Student: This site on the chaperone NapD from Azoarcus sp. mixes nonpolar strand residues with many acidic side chains. How does a binder cover the greasy parts while accommodating charges that prefer water?

The target sequence is: MLEDIEVHVTGVLVQALPDHVQAVCVAVANFPEAEVCAVSETGKLVVVCECASADETLALLDRIRDLAGVANVALVYQHTETGAEMDEEINDEADPPRVH

The starting design, an 84-residue minibinder, is: SSIRWMVRFFGEIFEFMADDYGDEFEEVFEALSPEDKEEFEREMEKLFEKLENEGRKSRREQVRVFKEFVKIFAKFIKKAKEKR

Folding the sequences together gives this model.
């Protein structure tokens, strides 16, 4: 199976309304591109997303924003790997993460 | 590089999760019990070793280790807030 040429990894911070925290967690967890990595008692979620394109990333964030009980969604970091960067990072002689 | 984006993201996570607590990471860490501090250090050390050994082998593994870092960090911020 061929791997994706591009991987967009984004860090997303979600604020859910107090009475919707669990429902938002369940809904976000059902998106195959998203993983809820942390939840606070005050409804703060840390979500890590993996998408194949910038367009898919933005669409996913919009879907999260549209969920009932979501008060805020902030993208705090996005990292994209390309085919060239993946080739450099996979060789057997890789040192600690100083690629250039 | 991989490390720079992890460091930046962890900073944002810390501020977001600690927001209600109103403290810097040092203050959150000092609120942990001795047992929780030791557990945190062990889990972080294990993940750093994993990152050095397995994370250099593939991007998918680097992302997996990164998600584990996020989960551990958030877990201990929550524990510190509950103790206070």
């Amino acid at each position: 199976m061929l791997e994706d040429i591009e991987v967009h990894v984004t860090g997303v911070l979600v604020q859910a309304l107090p009475d919707h925290v669990q429902a938002v967690c369940v809904a976000v967890a059902n998106f195959p591109e998203a993983e809820v990595c942390a939840v606070s008692e005050t409804g703060k979620l840390v979500v890590v997303c993996e998408c194949a394109s910038a367009d898919e990333t933005l669409a996913l964030l919009d879907r999260i924003r549209d969920l009932a009980g979501v008060a805020n969604v902030a993208l705090v970091y996005q990292h994209t790997e390309t085919g060239a960067e993946m080739d450099e990072e996979i060789n057997d002689e890789a040192d600690p993460p100083r690629v250039h | 590089s991989s490390i720079r984006w992890m460091v930046r993201f962890f900073g944002e996570i810390f501020e977001f999760m600690a927001d209600d607590y109103g403290d810097e990471f040092e203050e959150v860490f000092e609120a942990l019990s001795p047992e929780d501090k030791e557990e945190f250090e062990r889990e972080m050390e294990k993940l750093f070793e994993k990152l050095e050994n397995e994370g250099r082998k593939s991007r998918r593994e680097q992302v997996r280790v990164f998600k584990e870092f996020v989960k551990i960090f958030a877990k201990f911020i929550k524990k510190a807030k509950e103790k206070r």

Tutor: It begins with helices 1 and 4 against the target's strands. Its Phe9 lies on the target's Gly11, Val48, Val76 and Tyr77, while basic side chains pair with target glutamates. All structures and outcomes here are computed, with none measured by experiment.

Student: True or false: changing the binder's Ile3 to Leu and Val63 to Lys would improve predicted binding.

Tutor: False, the candidate is expected to underperform the start. Val63, on helix 4, touches the target's Val9, whereas Ile3, on helix 1, has no steady contact. The candidate has no reliable bound structure. A charge in a nonpolar contact is the likelier cause, but the two substitutions are not separated.

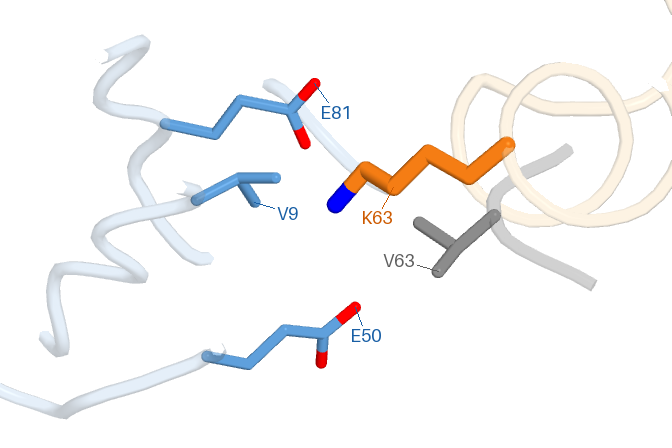
Val63 to Lys near the target's Val9, Glu50 and Glu81, with the old side chain gray, the new one orange and target residues blue. Here and below, any dashes link polar atoms that lie close in one sampled model; the text goes by what most predictions agree on, which may be fewer bonds.

Student: Explain what Val63 to Asp does on its own.

Tutor: It impairs predicted binding. Again the binder cannot be placed with confidence. Both charges have now fared poorly here, suggesting that the target's Val9 needs a nonpolar neighbor. The start remains the best design so far.

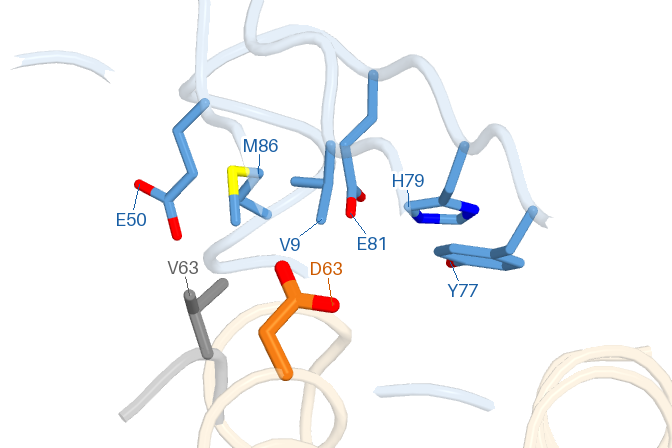
Val63 to Asp, with target residues including Val9, Glu50 and Glu81.

Student: What do Ile13 to Phe and Glu82 to Asp do to affinity?

Tutor: Nothing meaningful; predicted affinity holds steady, and neither is kept. On helix 1, Phe13 retains isoleucine's contact with the target's Val46 and also reaches its Ala38, so there seems to be room for a ring. Position 82, on helix 4, makes no steady contact with either acid in place.

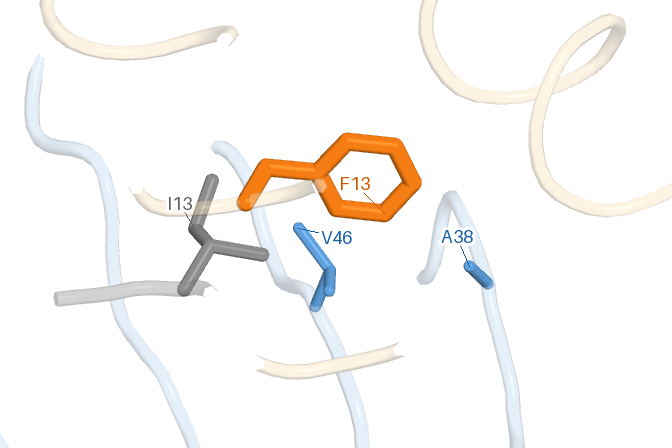
Ile13 to Phe beside the target's Ala38 and Val46.

Student: Does combining Trp5 to Phe, Arg56 to Pro and Arg59 to Gln hurt binding?

Tutor: No, modelled binding is essentially unchanged, so the start stays. On helix 1, Trp5 touches the target's Val9, Tyr77 and His79, while Phe5 touches only Tyr77. On helix 3, Pro56 trades a glancing contact with target Glu89 for packing on Ile90. On helix 4, Gln59 still meets target Glu81 but gives up the salt bridge and the contact with Met86. The binder's Asp20 also loses its bridge to target Lys44. Gains and losses may be offsetting each other.

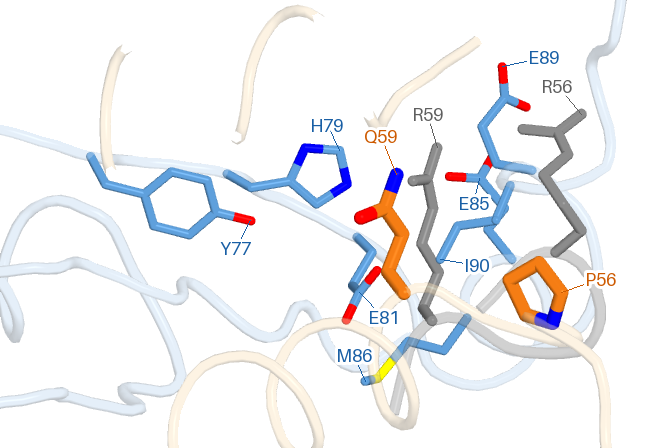
Arg59 to Gln and Arg56 to Pro, with target residues including Glu81, Met86, Glu89 and Ile90.

Student: If we make Trp5 to Phe together with Lys78 to Leu, do we lose affinity?

Tutor: No, we are predicted to gain it, and both substitutions carry forward. Phe5 again keeps only the target's Tyr77. On helix 4, Lys78 has no steady partner, but Leu78 rests against target Ser40. That may extend the packed surface, although neither substitution is tested alone.

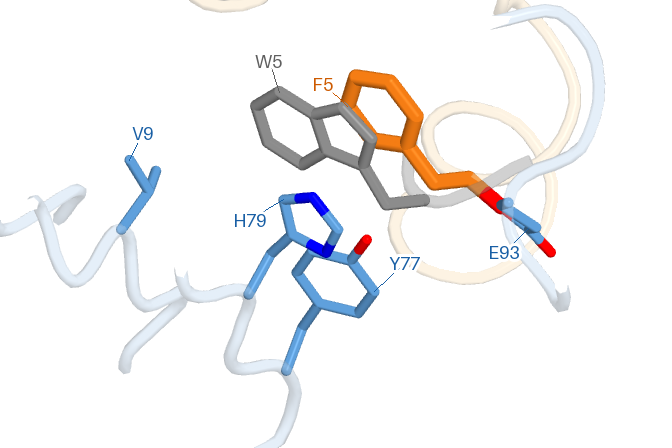
Trp5 to Phe among the target's Val9, Tyr77, His79 and Glu93.

Student: True or false: Lys71 to Phe with Leu78 to Thr would outperform the best design so far.

Tutor: False, it is predicted to underperform and is dropped. Lys71, on helix 4, forms a salt bridge with the target's Glu35 and touches its Cys37. Phenylalanine cannot pair with an acid, and threonine offers target Ser40 less nonpolar surface than leucine. Either could matter, but there is no dependable complex to inspect.

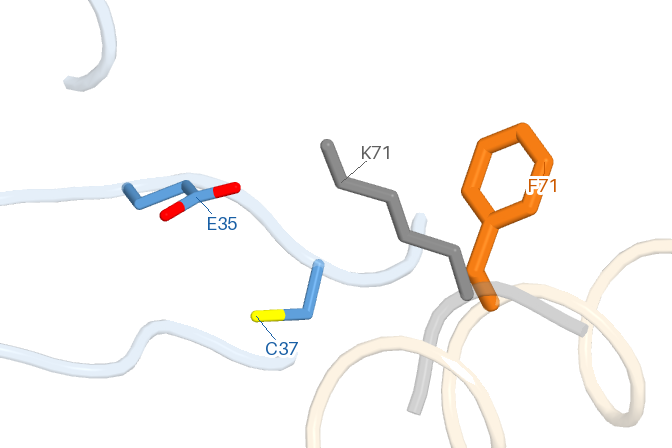
Lys71 to Phe beside the target's Glu35 and Cys37.

Student: Explain what Gly11 to Lys, Phe29 to Met and Val63 to Ile in the binder do together.

Tutor: They enhance predicted binding, and all three are kept. Positions 11 and 29, on helices 1 and 2, have no steady target contact before or after. Ile63 keeps the target's Val9 and also reaches its Glu50, while the binder's Met17 picks up target Lys44. A slightly larger, still nonpolar branch at 63 plausibly fills the space better, though the gain belongs to the group.

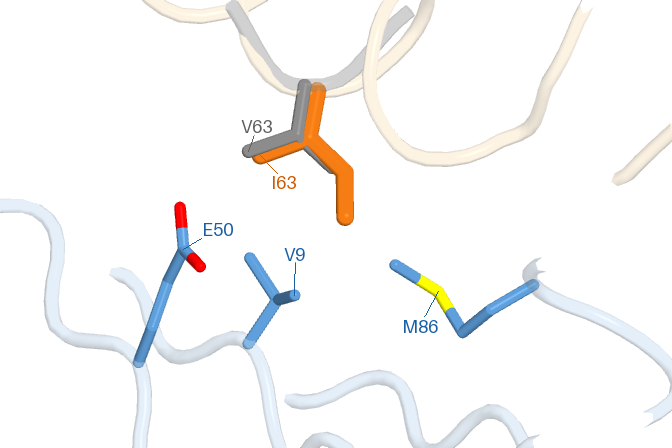
Val63 to Ile near the target's Val9, Glu50 and Met86.

Student: What does Met17 to Glu do to affinity?

Tutor: It lowers predicted affinity sharply, so methionine stays. Met17, on helix 1, lies against the target's Ser40, Lys44 and Val46, and with glutamate no convincing arrangement emerges. The nearby lysine might look inviting, but stripping water from a carboxylate beside valine probably costs more than pairing could repay.

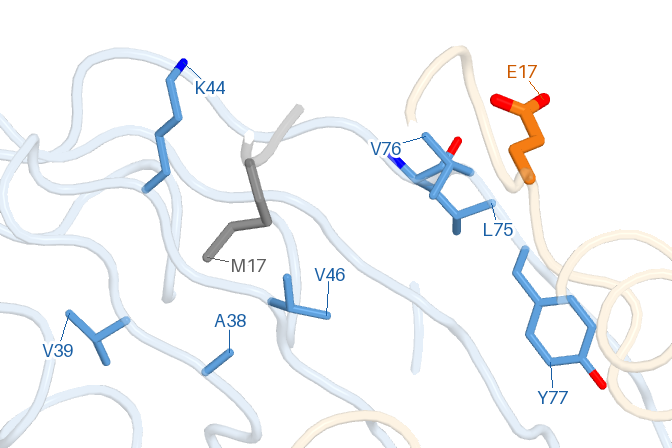
Met17 to Glu, laid onto the earlier design's pose, with target residues including Ala38, Lys44 and Val46.

Student: Does Arg56 to Lys hurt binding?

Tutor: Yes, it hurts predicted binding, and arginine stays. Arg56 forms a salt bridge with Asp92 in a target loop, whereas Lys56 finds no lasting partner. The charge is the same, so arginine's longer reach and broader hydrogen-bonding group may be what this pairing needs.

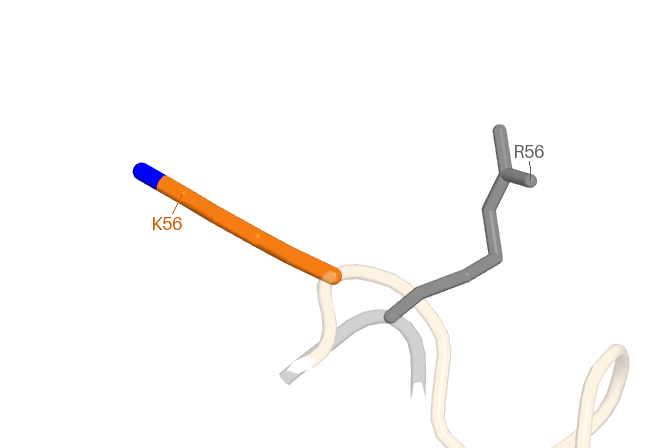
Arg56 to Lys, with the old binder laid onto the new pose and no target residue close enough to draw.

Student: If we make Lys67 to Val, do we lose affinity?

Tutor: Yes, computed affinity falls, so lysine is retained. From helix 4, Lys67 bridges to the target's Glu35 and Glu50 and packs against its Val48. Valine keeps only the packing, and a new contact between the binder's Lys71 and target Glu35 does not compensate. The charged tip therefore appears important.

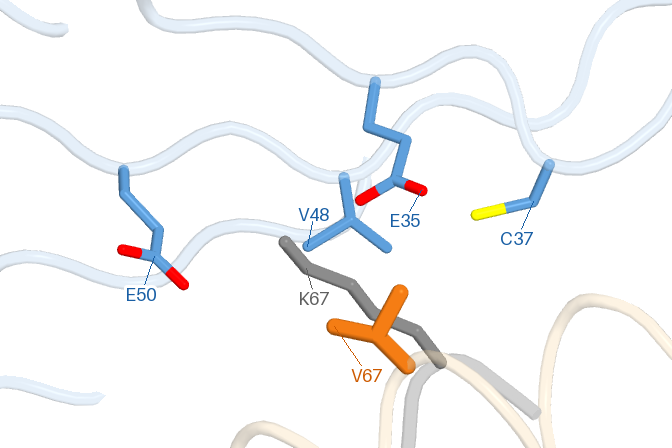
Lys67 to Val among the target's Glu35, Cys37, Val48 and Glu50.

Student: True or false: Phe9 to Met, Phe16 to Tyr and Gly55 to Ala would beat the best design so far.

Tutor: False, predicted binding is far worse, and none is kept. Both rings project from helix 1: Phe9 covers the target's Gly11, Val48, Val76 and Tyr77, and Phe16 meets its Leu13 and Lys44. Gly55, on helix 3, has no steady contact. The candidate cannot be positioned reliably. Losing a flat ring over glycine or burying a new hydroxyl could be costly, but the blame cannot be divided.

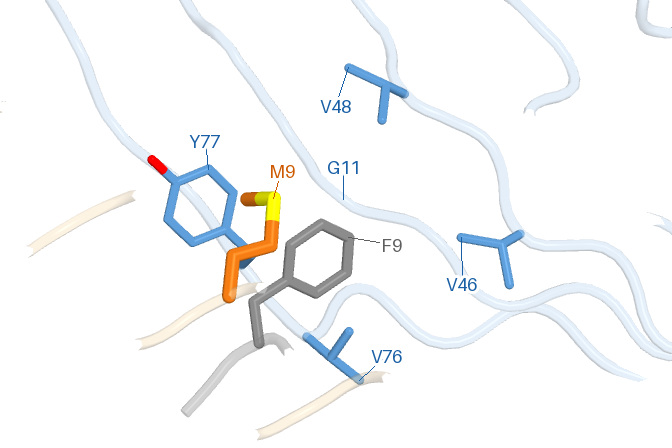
Phe9 to Met, laid onto the earlier design's pose, with the target's Gly11, Val46, Val48, Val76 and Tyr77.

Student: Explain what Ile13 to Leu, Ile63 to Met and Ala74 to Val do to binding.

Tutor: They greatly impair it in the prediction and are discarded. Leu13 still meets the target's Val46, Met63 keeps its Val9 but loses Glu50, and Val74, on helix 4, presses on target Ala38, which alanine only grazes. The binder shifts, losing the bridge from Lys67 to target Glu50 and the contact from Leu78 to target Ser40. All three positions remain nonpolar, so shape is the probable issue.

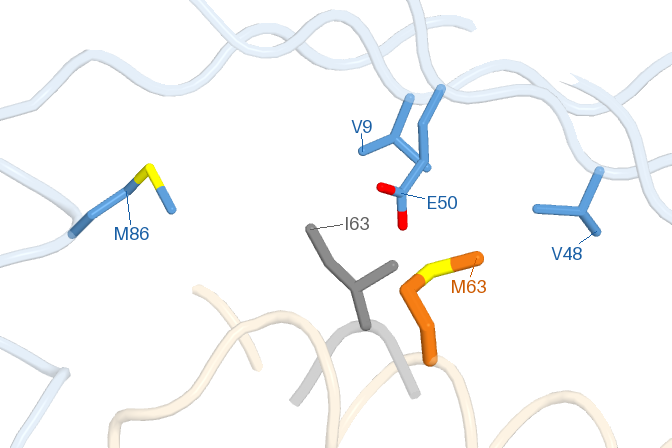
Ile63 to Met among the target's Val9, Val48, Glu50 and Met86.

Student: What does Met17 to Leu do to affinity?

Tutor: It raises predicted affinity greatly, giving a new best design so far. Leu17 keeps the target's Val46 but gives up its Ser40 and Lys44. Elsewhere, the binder's Arg60 gains a salt bridge to target Asp87, and Lys71 packs against target Glu35. The less flexible leucine may seat the binder better, although the local contacts alone do not explain so large a gain.

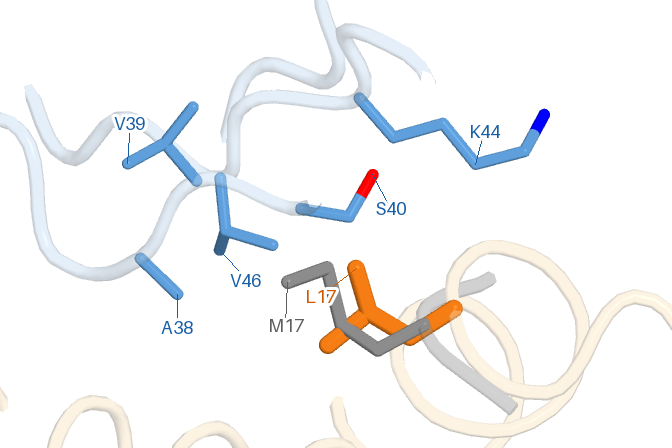
Met17 to Leu near the target's Ala38, Val39, Ser40, Lys44 and Val46.

Student: Does Asp19 to Ser hurt binding?

Tutor: No, predicted binding is essentially unchanged, and aspartate stays. This loop residue only brushes the target's Lys44, so serine, with no steady contact, seems to forfeit little. The binder's Met6 also loses contact with target Tyr77, without evident cost.

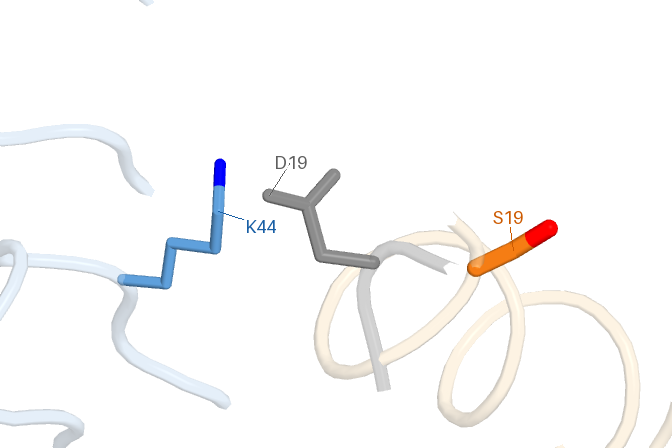
Asp19 to Ser near the target's Lys44.

Student: If we combine Ser2 to Met, Asp19 to Ser and Asp23 to Gly, do we lose affinity?

Tutor: Yes, predicted affinity falls, and the candidate is set aside. On helix 1, Met2 packs against the target's His79, which serine hardly reaches, while loop positions 19 and 23 make little or no contact. The binder shifts: Phe5 gains the target's Val9, Thr10 and Gly11, but Met6, Phe9 and Phe66 all lose target Tyr77. That looks like a poor trade. Since Asp19 to Ser is neutral alone, suspicion falls on the other two or the combination.

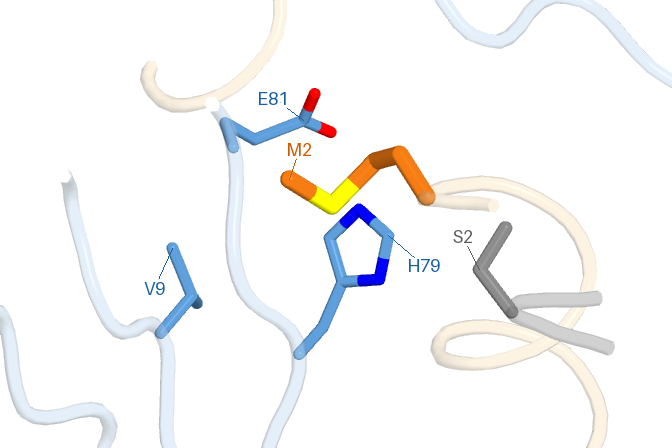
Ser2 to Met, with the old binder laid onto the new pose, near the target's Val9, His79 and Glu81.

Student: True or false: Glu15 to Lys, Tyr21 to Phe and Ala31 to Leu would outperform the best design so far.

Tutor: False, the two are predicted to tie, so nothing is adopted. These positions, in helix 1, a loop and helix 2 respectively, have no steady target contact in either design, which probably explains why even a charge reversal is tolerated. The binder's Met6 again slips off target Tyr77.

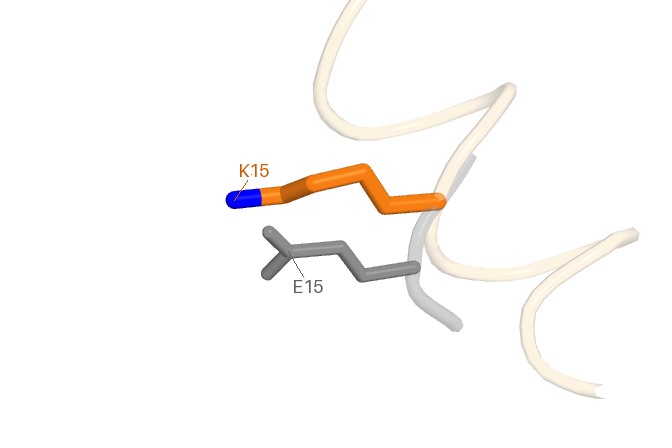
Glu15 to Lys, with no target residue close enough to draw.

Student: Explain what Arg59 to Val, Arg60 to Met and Ile63 to Trp do to binding.

Tutor: They impair predicted binding and are not kept. On helix 4, Val59 and Met60 still touch the target's Met86, but the salt bridges to its Glu81 and Asp87 disappear. Trp63 leaves target Met86, keeps Val9, adds Val48 and Tyr77, and hydrogen bonds to Glu50, against which the binder's Lys67 no longer packs. The added contacts apparently fail to offset the lost charge pairs, or the large ring is itself a burden.

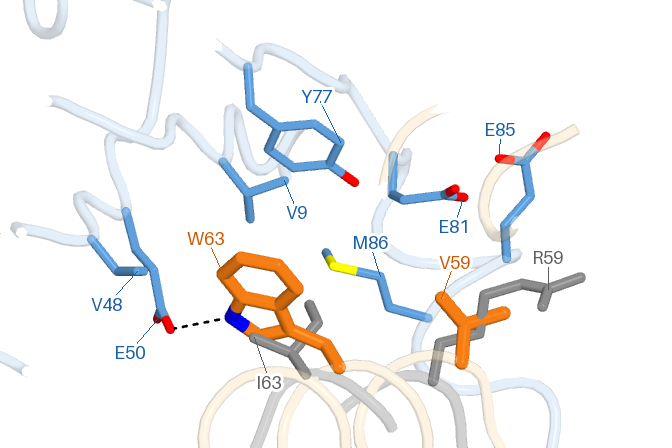
Arg59 to Val and Ile63 to Trp, with target residues including Val9, Glu50, Tyr77, Glu81 and Met86.

Student: Which design is best overall?

Tutor: The Met17 to Leu candidate, which also carries Trp5 to Phe, Gly11 to Lys, Phe29 to Met, Val63 to Ile and Lys78 to Leu. Its interface is modelled with confidence, and its predicted binding is far better than the start's.

Its sequence is: SSIRFMVRFFKEIFEFLADDYGDEFEEVMEALSPEDKEEFEREMEKLFEKLENEGRKSRREQIRVFKEFVKIFAKFILKAKEKR

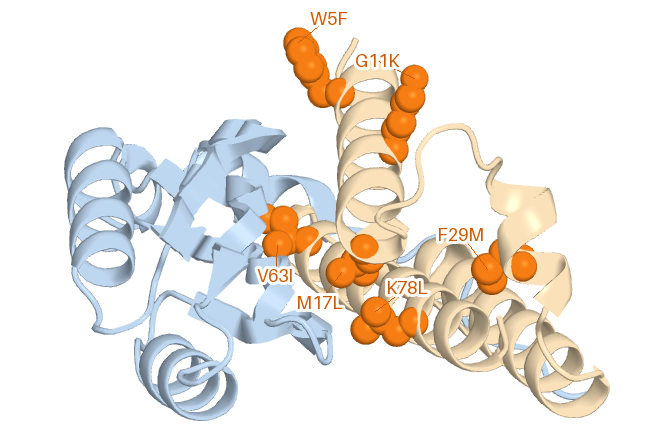
The whole final complex, with the target pale blue, the binder pale orange and side chains that differ from the start as orange spheres.

Student: So what does this target want from a binder?

Tutor: The predictions favor a closely fitted nonpolar center. The binder's Phe5, Phe9 and Phe66 gather around target Tyr77, Phe16 covers target Leu13 and Lys44, and Ile13 and Leu17 meet target Val46. Ile63 sits on target Val9, and Leu78 reaches target Ser40. Leucine at 17 is the one gain traced to a single substitution.

Around that center, they favor positive side chains facing the target's acids: Arg56 with Asp92, Arg59 with Glu81, Arg60 with Asp87, Lys67 with Glu35 and Glu50, and Lys71 with Glu35. The evidence is most direct for Lys67 and Arg56, though an early candidate lacking both Arg56 and Arg59 ties with the start.

They argue against acid at binder positions 17 and 63 and, less certainly, against lysine at 63, replacing Phe9 and Phe16, or adding contacts that shift the binder off its existing ones.